The target was a cyanobacterial CobW C-terminal domain-containing protein, or possibly a single domain of it, and the binder was an antibody Fv.

Target sequence: MTGEYNTLLPTQQNEKAQIWIIGTREQVVHLINECYVKRLASDRAKFTPIVPAPFATGKVMTVLMR

Starting design: VH: QVQLVQSGAEVKKPGSSVKVSCKASGGTFNNNLYSWVRQAPGQGLEWMGWILPPLGLTNYAQKFQGRVIITADESSNTAYMELNSLKSEDTAVYYCAKHGRSDDPSDDFNFILVYDIWGQGTMVTVSS VL: DIVLTQTPLSLPVSLGDQASISCRSSQSLLESSGDNYLHWYLQKPGQSPKLLIYKASNRASGVPDRFSGSGSGTDFTLKISRVEAEDLGVYFCSQSYDIPELTFGAGTKLELK

Modelled complex:
């Protein structure tokens, strides 16, 4: 697999990067606010709803699409 | 305020599949959590799974794991639920519902996973 | 799995009566924050369910103050101080404590005598 290259087409590169925040409720809220203060997000509502993390029992998560 | 409009009633044969749509109108689709819940005639409510559309992240009730596929198309503001290998006991009204949220991340409403907006329901009848 | 048991399953009333509906959980729904993750919905005849009460005691937007919820841990109650015709239908409790498994009680039908 190493050494293979793909020609990048414009339509193949339109997906946004994702910033995932996973932790306790308090940790997730804190980091949303920190991202807003540090201008990683122009609006806190750009984060997804805080949801249970299906892969991490007892934790919650949110995502910012960039 | 967002409104959820579902596709029309369907009559299906056992062993076939059904795909129900749920379109968000009058508001935004993305950055919301959606569930599918069904109700057999005269019965209670049964959660099937949820989707977070920006990620395509899904979580399915164990009863439906392997038979249900929940997807979303952000470009059409539409969520879909596909149920395969239909049986007569799958006869039910199928609802999509939006989970509550607030633009204040510390608001308790963001953590309680309630259904604040419901679609009108789609009757699926499975009969030979 | 968390099981929610509603009583009664059918509650015949006259308009103006006080009504009381119970929901009992097989496990505590009380989170370390002090919140109870038990919610109430009303499904009127021929309609979709609608949220009434969240976190045991908080009325959803637009819900009249004759509806009140109480309880903690495993035992919860929904009360209607004076039943009106628009209150008739099936009441469901729901829990969001044991994620991802979201569950509902079997429902309580509020109907005229």
């Amino acid at each position: 697999m190493t050494g293979e290259y793909n020609t990048l087409l414009p339509t193949q590169q339109n997906e946004k990067a994702q910033i995932w925040i996973i932790g306790t409720r308090e940790q997730v809220v804190h980091l949303i606010n920190e991202c807003y203060v540090k201008r990683l997000a122009s609006d806190r509502a750009k984060f997804t709803p805080i949801v249970p993390a299906p892969f991490a029992t007892g934790k919650v998560m949110t995502v910012l699409m960039r | 305020q967002v409104q959820l409009v579902q596709s029309g009633a369907e009559v299906k044969k056992p062993g076939s599949s059904v795909k129900v749509s749920c379109k968000a109108s009058g508001g935004t689709f993305n950055n919301n959590l959606y569930s599918w819940v069904r109700q057999a005639p005269g019965q209670g409510l049964e959660w099937m799974g949820w989707i977070l559309p920006p990620l395509g992240l899904t979580n399915y009730a164990q009863k439906f794991q392997g038979r249900v596929i929940i997807t979303a198309d952000e470009s059409s503001n539409t969520a879909y639920m596909e149920l395969n290998s239909l049986k007569s006991e799958d006869t039910a009204v199928y609802y999509c519902a939006k989970h509550g949220r607030s633009d204040d991340p510390s608001d308790d409403f963001n953590f309680i996973l309630v259904y604040d907006i419901w679609g009108q329901g789609t009757m699926v009848t499975v009969s030979s | 799995d968390i099981v929610l048991t509603q009583t009664p399953l059918s509650l015949p009333v006259s308009l103006g009566d006080q009504a009381s509906i119970s929901c009992r959980s097989s496990q505590s729904l009380l989170e370390s924050s002090g919140d109870n993750y038990l919610h109430w919905y009303l499904q009127k005849p021929g309609q979709s369910p609608k949220l009434l009460i969240y976190k045991a005691s908080n009325r959803a937007s637009g819900v009249p103050d004759r509806f009140s919820g109480s309880g903690s841990g495993t035992d919860f109650t929904l009360k209607i101080s004076r039943v009106e015709a628009e209150d008739l239908g099936v009441y469901f409790c729901s829990q969001s404590y044991d994620i991802p498994e979201l569950t509902f009680g079997a429902g309580t039908k509020l109907e005229l005598k």

The site on the target included helical residues (R25, E26, V29, I32, R44), a largely nonpolar loop-and-strand stretch from F47 to P54, and strand residues M61, V63 and M65. Numbering is sequential along each chain. All structures and effects on binding described here were computed, not measured.

The first variant combined heavy-chain L52->T, R101->S and F111->N. L52 had rested on target T48, R101 had hydrogen-bonded to the target F47 backbone and lain against P49, and F111 had covered target R25 and I50. Against the starting design, this variant likely lost on binding. No reliable pose emerged, perhaps because smaller polar side chains gave up too much packing at once.

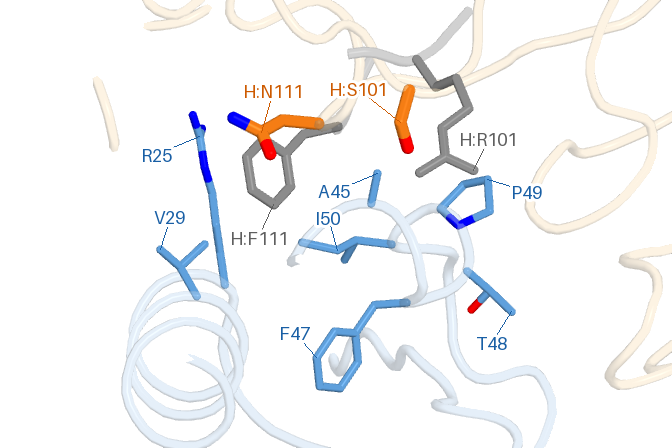
Heavy-chain R101->S and F111->N laid onto the earlier pose near target R25, F47 and I50, with old side chains gray, new ones orange and target residues blue. Each close-up shows one of several predicted models, with close polar atoms joined by dashes; the text follows the consensus of the predictions, so the two can differ.

Heavy-chain L33->Y and S106->V replaced a leucine touching target V51 and a serine grazing target R25 and V29. It seemed from the prediction that they left affinity lower. The binder could not be placed with confidence; the bulkier tyrosine may have crowded target V51.

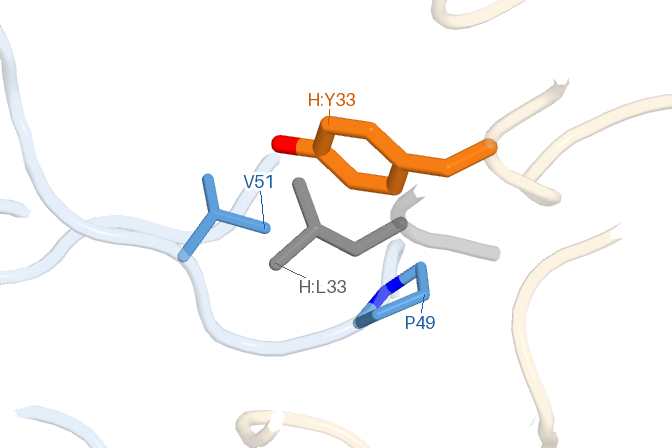
Heavy-chain L33->Y beside target P49 and V51.

Heavy-chain L52->I altered the contact with target T48, while D108->M removed a salt bridge to target R25. The predicted result was parity with the starting design, which was retained. In a shifted pose, the isoleucine reached target T48, P49 and V51, and the methionine met target I32. Added nonpolar contact may have offset the missing charge pair.

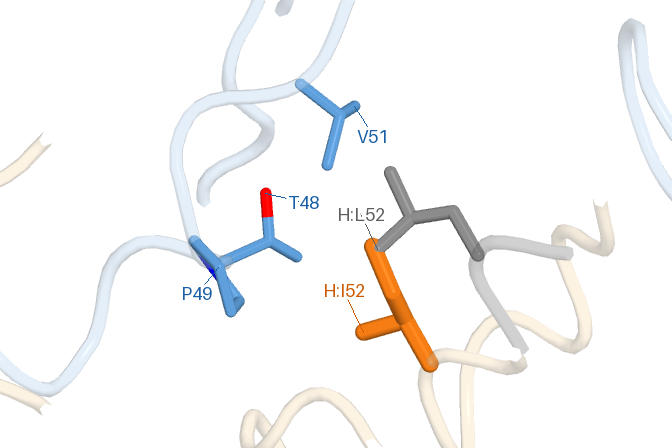
Heavy-chain L52->I with target T48, P49 and V51.

Light-chain E31->L changed a residue with no steady contact, and I99->L one lying against target P52. The modelled outcome was an improvement, and both substitutions were carried forward. Light-chain L99 stayed on target P52 and L31 brushed target R25. Light-chain Y37 also gained a hydrogen bond to target R25, and heavy-chain L52 reached target P49, so the benefit may have been partly indirect.

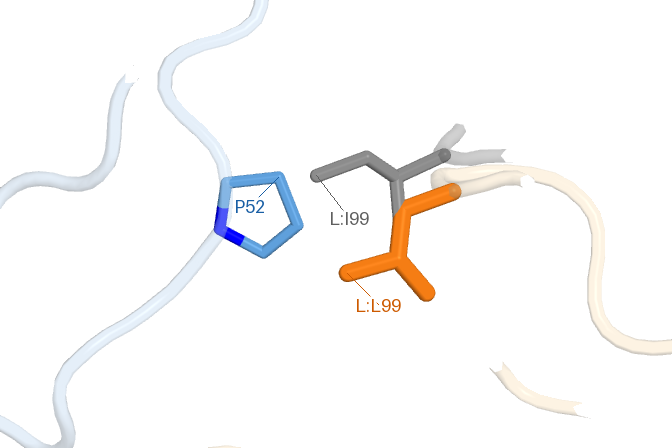
Light-chain I99->L at target P52.

Heavy-chain S102->G and F109->Y and light-chain S96->D all involved residues without a stable target contact. When they were introduced into the best design so far, predicted binding weakened. The aspartate formed a salt bridge with target R25, but the pose moved and heavy-chain L52, P105 and F111 lost their packing on target P49, I32 and R25, respectively. The new charge pair apparently did not repay those losses.

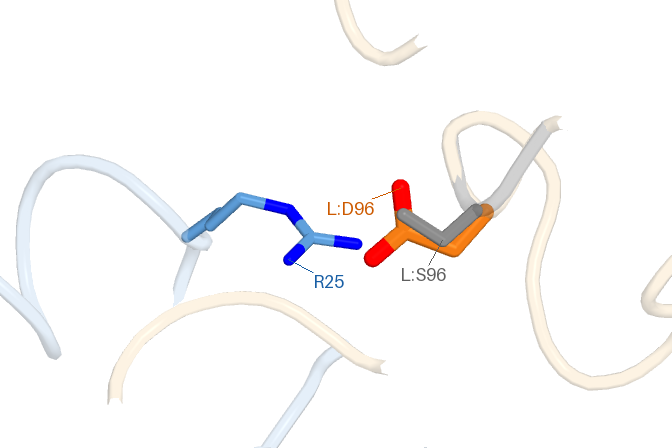
Light-chain S96->D at target R25, with the old binder laid onto the new pose.

Heavy-chain L52->Y was paired with light-chain Y37->F and L99->I. The old residues had touched target T48 and P49, hydrogen-bonded to target R25, and contacted target P52, respectively. Against the best design so far, the variant likely lost heavily on binding. It had no dependable pose. The tyrosine may have been too large, and phenylalanine lacks the hydroxyl for the hydrogen bond.

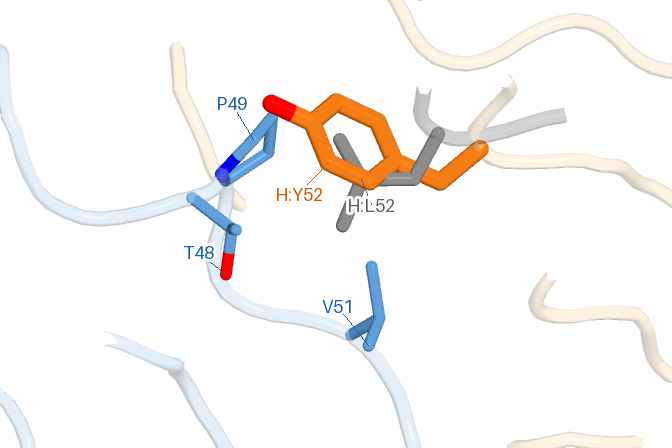
Heavy-chain L52->Y near target T48, P49 and V51.

Heavy-chain L33->F, L57->M and R101->I replaced residues contacting, in turn, target V51, target P54 and M61, and target F47 and P49. Together they appeared to leave predicted affinity far lower. The complex was not modelled confidently. Isoleucine cannot supply arginine's side-chain hydrogen bond, and a ring at heavy-chain position 33 may again have fitted poorly.

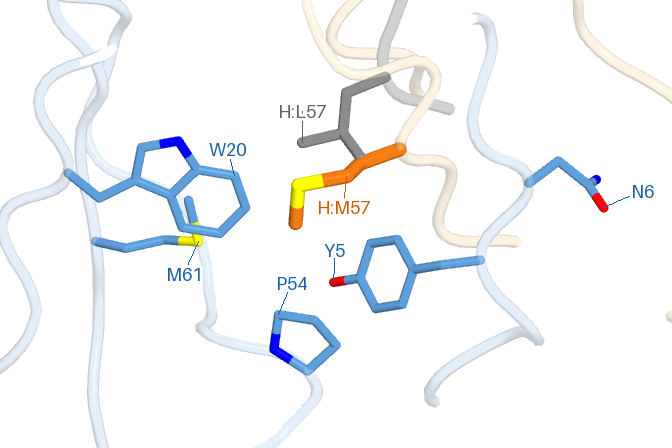
Heavy-chain L57->M near target W20, P54 and M61.

Heavy-chain L55->F enlarged a residue lying on target W20 and V63, and P105->R replaced one against target I32 and R44. The computed result was a loss relative to the best design so far. The phenylalanine added target L8 and Q18, but the arginine only skimmed target R44, and contacts with target P49 and R25 were lost as the pose shifted. Placing a positive charge beside target R44 may have been unfavorable.

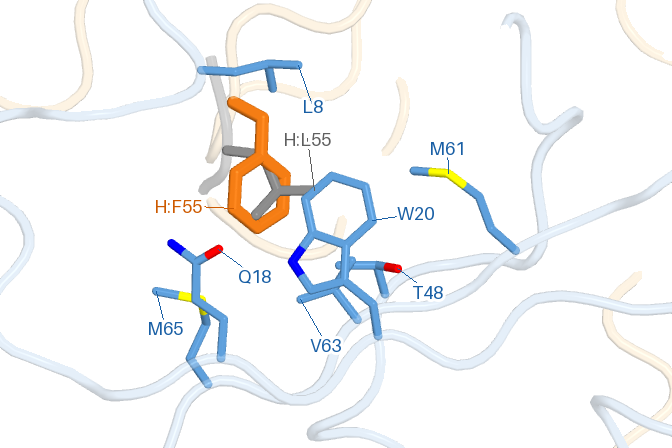
Heavy-chain L55->F among target L8, Q18, W20 and V63.

Heavy-chain L52->F and R101->P changed two residues that met target P49, the arginine also bonding to the target F47 backbone. The predicted outcome was a steep decline, with no trustworthy pose. Proline donates no hydrogen bond and constrains the loop, while the phenylalanine may have overfilled the leucine's space.

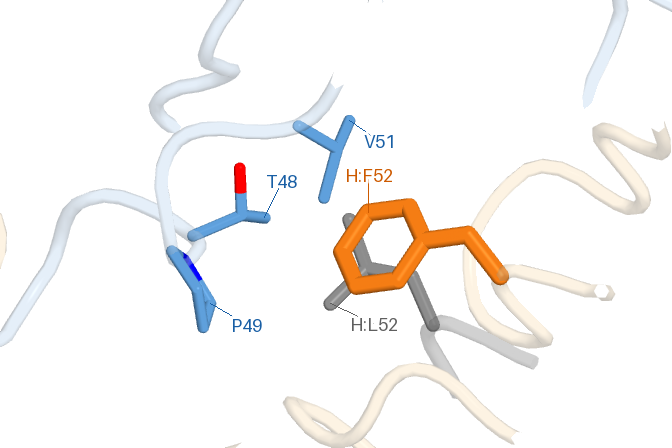
Heavy-chain L52->F beside target T48, P49 and V51.

Heavy-chain L57->F acted on the contact with target P54 and M61, and light-chain Y37->M on the hydrogen bond to target R25. When both were introduced, modelled binding weakened. The phenylalanine kept the leucine's partners and added target W20, whereas the methionine made no lasting contact. The extra aromatic packing seemingly failed to compensate for the lost bond.

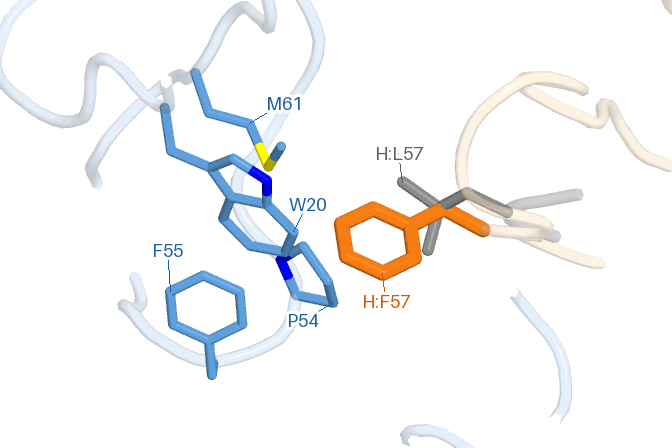
Heavy-chain L57->F with target W20, P54 and M61.

Heavy-chain L52->V and L55->E replaced the leucines on target T48 and P49 and on target W20 and V63. Against the best design so far, this variant likely lost by a wide margin. Its placement was uncertain. A carboxylate would be costly to bury on that nonpolar patch, and valine may have been too short.

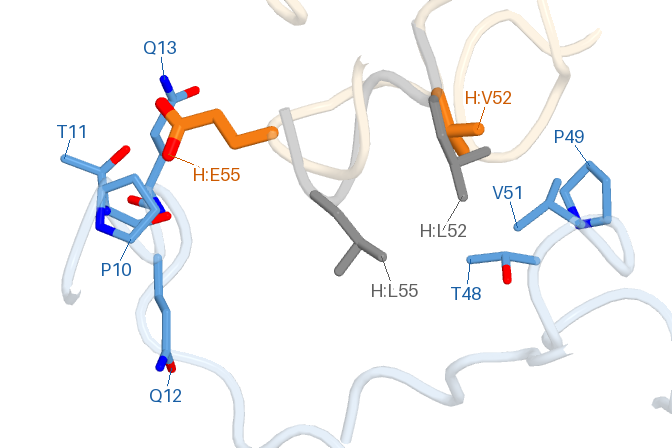
Heavy-chain L55->E and L52->V laid onto the earlier pose, near target Q12, T48, P49 and V51.

The next variant carried heavy-chain N32->Y, L57->F and F111->I. N32 had grazed target P49, L57 had contacted target P54 and M61, and F111 had spanned target R25, V29 and I50. Predicted affinity seemed to end up lower. The new phenylalanine added target L8 and W20, but the isoleucine missed target R25, and heavy-chain L52 and R101 slipped off target P49. The shifted pose may have traded central packing for peripheral contact.

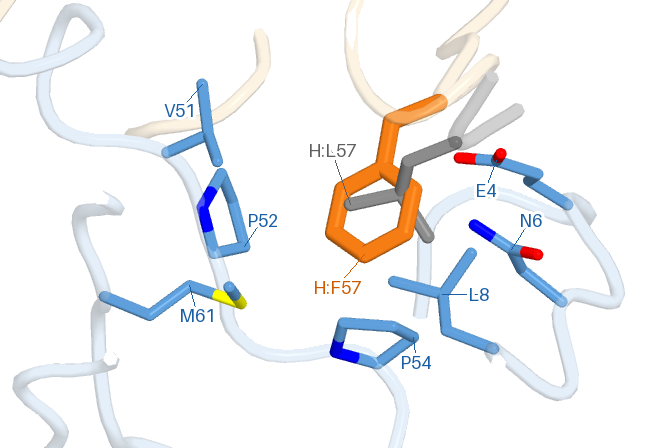
Heavy-chain L57->F near target L8, P54 and M61.

Heavy-chain P54->I, F111->S and I112->P came next. P54 had lightly touched target T48 and M65, F111 had covered target R25, V29 and I50, and I112 had lacked a steady partner. The computed result was a gain over the best design so far, and all three were kept. The isoleucine settled on target M65, the proline took over target I50, and heavy-chain N110 formed a backbone-to-backbone hydrogen bond with I50. The small serine and rigid proline may have let CDR-H3 approach the strand, outweighing losses that included the light-chain Y37 bond to target R25.

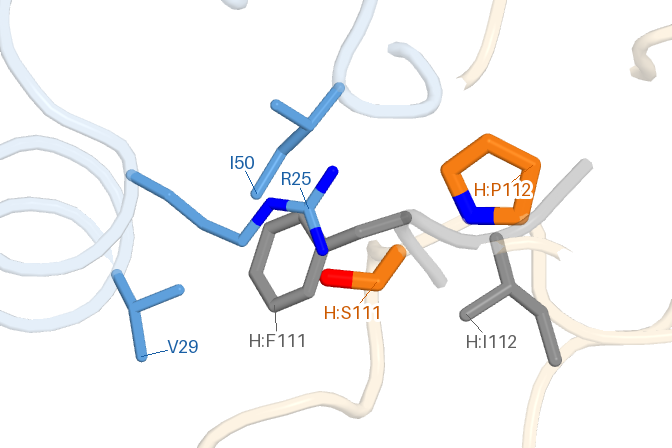
Heavy-chain F111->S and I112->P with target R25, V29 and I50.

Heavy-chain F109->Y and L113->V were combined with light-chain S33->N. Of the old residues, only F109 had held a contact, with target R44. The predicted outcome was no appreciable change, and the substitutions were not kept. The tyrosine added target A45 and the others stayed clear of the target, consistent with a little-altered interface.

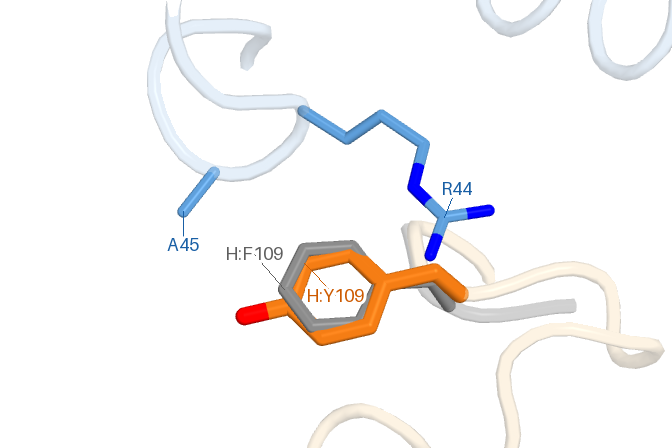
Heavy-chain F109->Y beside target R44 and A45.

Heavy-chain L52->F replaced a leucine now nestled against target T48, P49 and V51, and light-chain Y37->N a tyrosine just brushing target R25. When they were introduced, predicted binding was greatly weakened and no convincing pose remained. Because the tyrosine had made so little contact, crowding by the phenylalanine was the likelier cause.

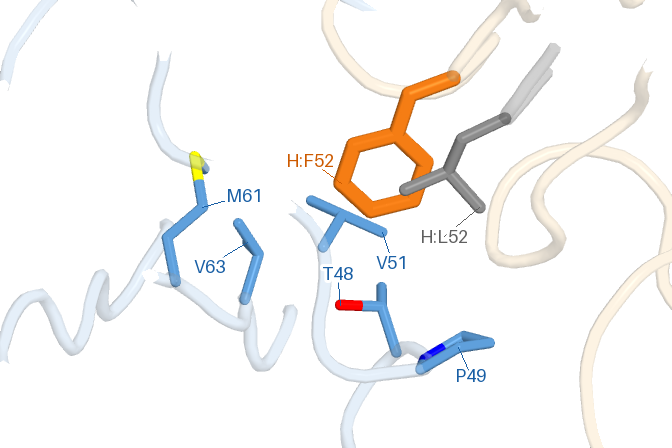
Heavy-chain L52->F near target T48, P49 and V51.

Heavy-chain D104->S, F109->P and V114->G all lay in CDR-H3, and only F109 had touched the target, at R44. Against the best design so far, the variant likely won on binding, and it was carried forward. The proline lay against target V29 and light-chain L99 gained target V51, although heavy-chain L33 left target P49. The serine and glycine made no steady contact, so any contribution from them probably came through loop shape.

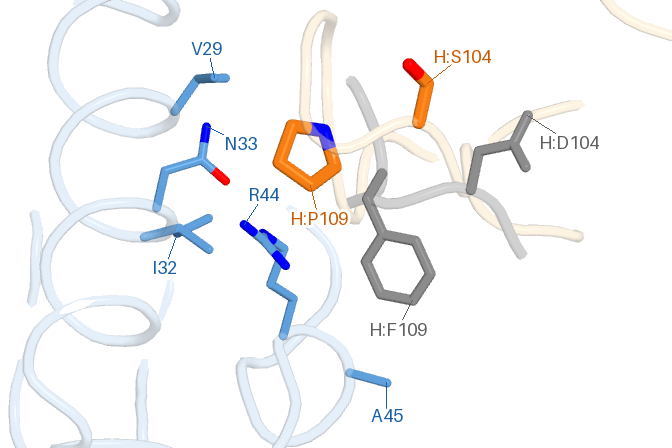
Heavy-chain F109->P and D104->S near target V29, I32 and R44.

Heavy-chain G56->V, D108->W and N110->I were then combined. G56 had skirted target P10, D108 had salt-bridged target R25 and touched V29, and N110 had hydrogen-bonded to the backbone of target R44, F47, T48 and I50. The prediction suggested that they left affinity lower. The tryptophan lay on target R44 and A45 and the isoleucine on target V29 and I50, while heavy-chain P105 and P109 lost their packing. Hydrophobic bulk apparently could not replace the polar network.

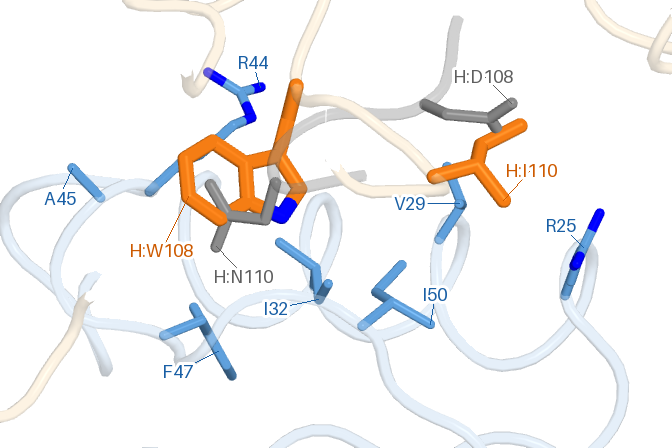
Heavy-chain N110->I and D108->W near target R25, V29, R44 and I50, with the old binder laid onto the new pose.

The best design overall therefore carried light-chain E31->L and I99->L with heavy-chain P54->I, D104->S, F109->P, F111->S, I112->P and V114->G. Its modelled interface was confident, and it was predicted to bind far better than the starting design.

Final design: VH: QVQLVQSGAEVKKPGSSVKVSCKASGGTFNNNLYSWVRQAPGQGLEWMGWILPILGLTNYAQKFQGRVIITADESSNTAYMELNSLKSEDTAVYYCAKHGRSDSPSDDPNSPLGYDIWGQGTMVTVSS VL: DIVLTQTPLSLPVSLGDQASISCRSSQSLLLSSGDNYLHWYLQKPGQSPKLLIYKASNRASGVPDRFSGSGSGTDFTLKISRVEAEDLGVYFCSQSYDLPELTFGAGTKLELK

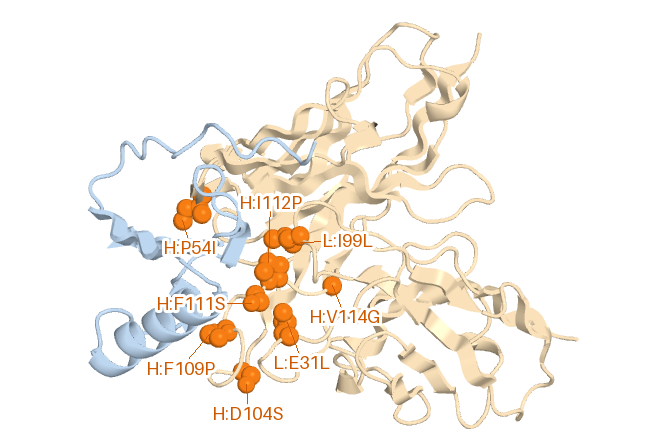
The final complex, with the target pale blue, the binder pale orange and side chains that differ from the start as orange spheres.

Because substitutions were always made in groups, preferences at single positions remained inferences. The predictions favored a binder that hydrogen-bonded to the target backbone between R44 and I50, through heavy-chain N31, R101 and N110, and covered the neighboring nonpolar surface. Leucine at heavy-chain position 52, or perhaps isoleucine, suited target P49 and V51, while heavy-chain W50 and light-chain L99 covered target V51 and P52. Aliphatic heavy-chain I54 and L55 suited target M65 and V63. In CDR-H3, the predictions favored prolines at 105, 109 and 112 against target R44, V29 and I50, with a small residue at 111. Heavy-chain D108 and light-chain L31 met target R25, although that salt bridge had been dispensable in an earlier pose.

The predictions disfavored variants with aromatic rings at heavy-chain positions 33, 52, 55 or 57, a charge at 55 or 105, or any tested replacement of R101 or N110. Added bulk or a new salt bridge brought no predicted benefit when it came with the loss of existing packing or backbone hydrogen bonds.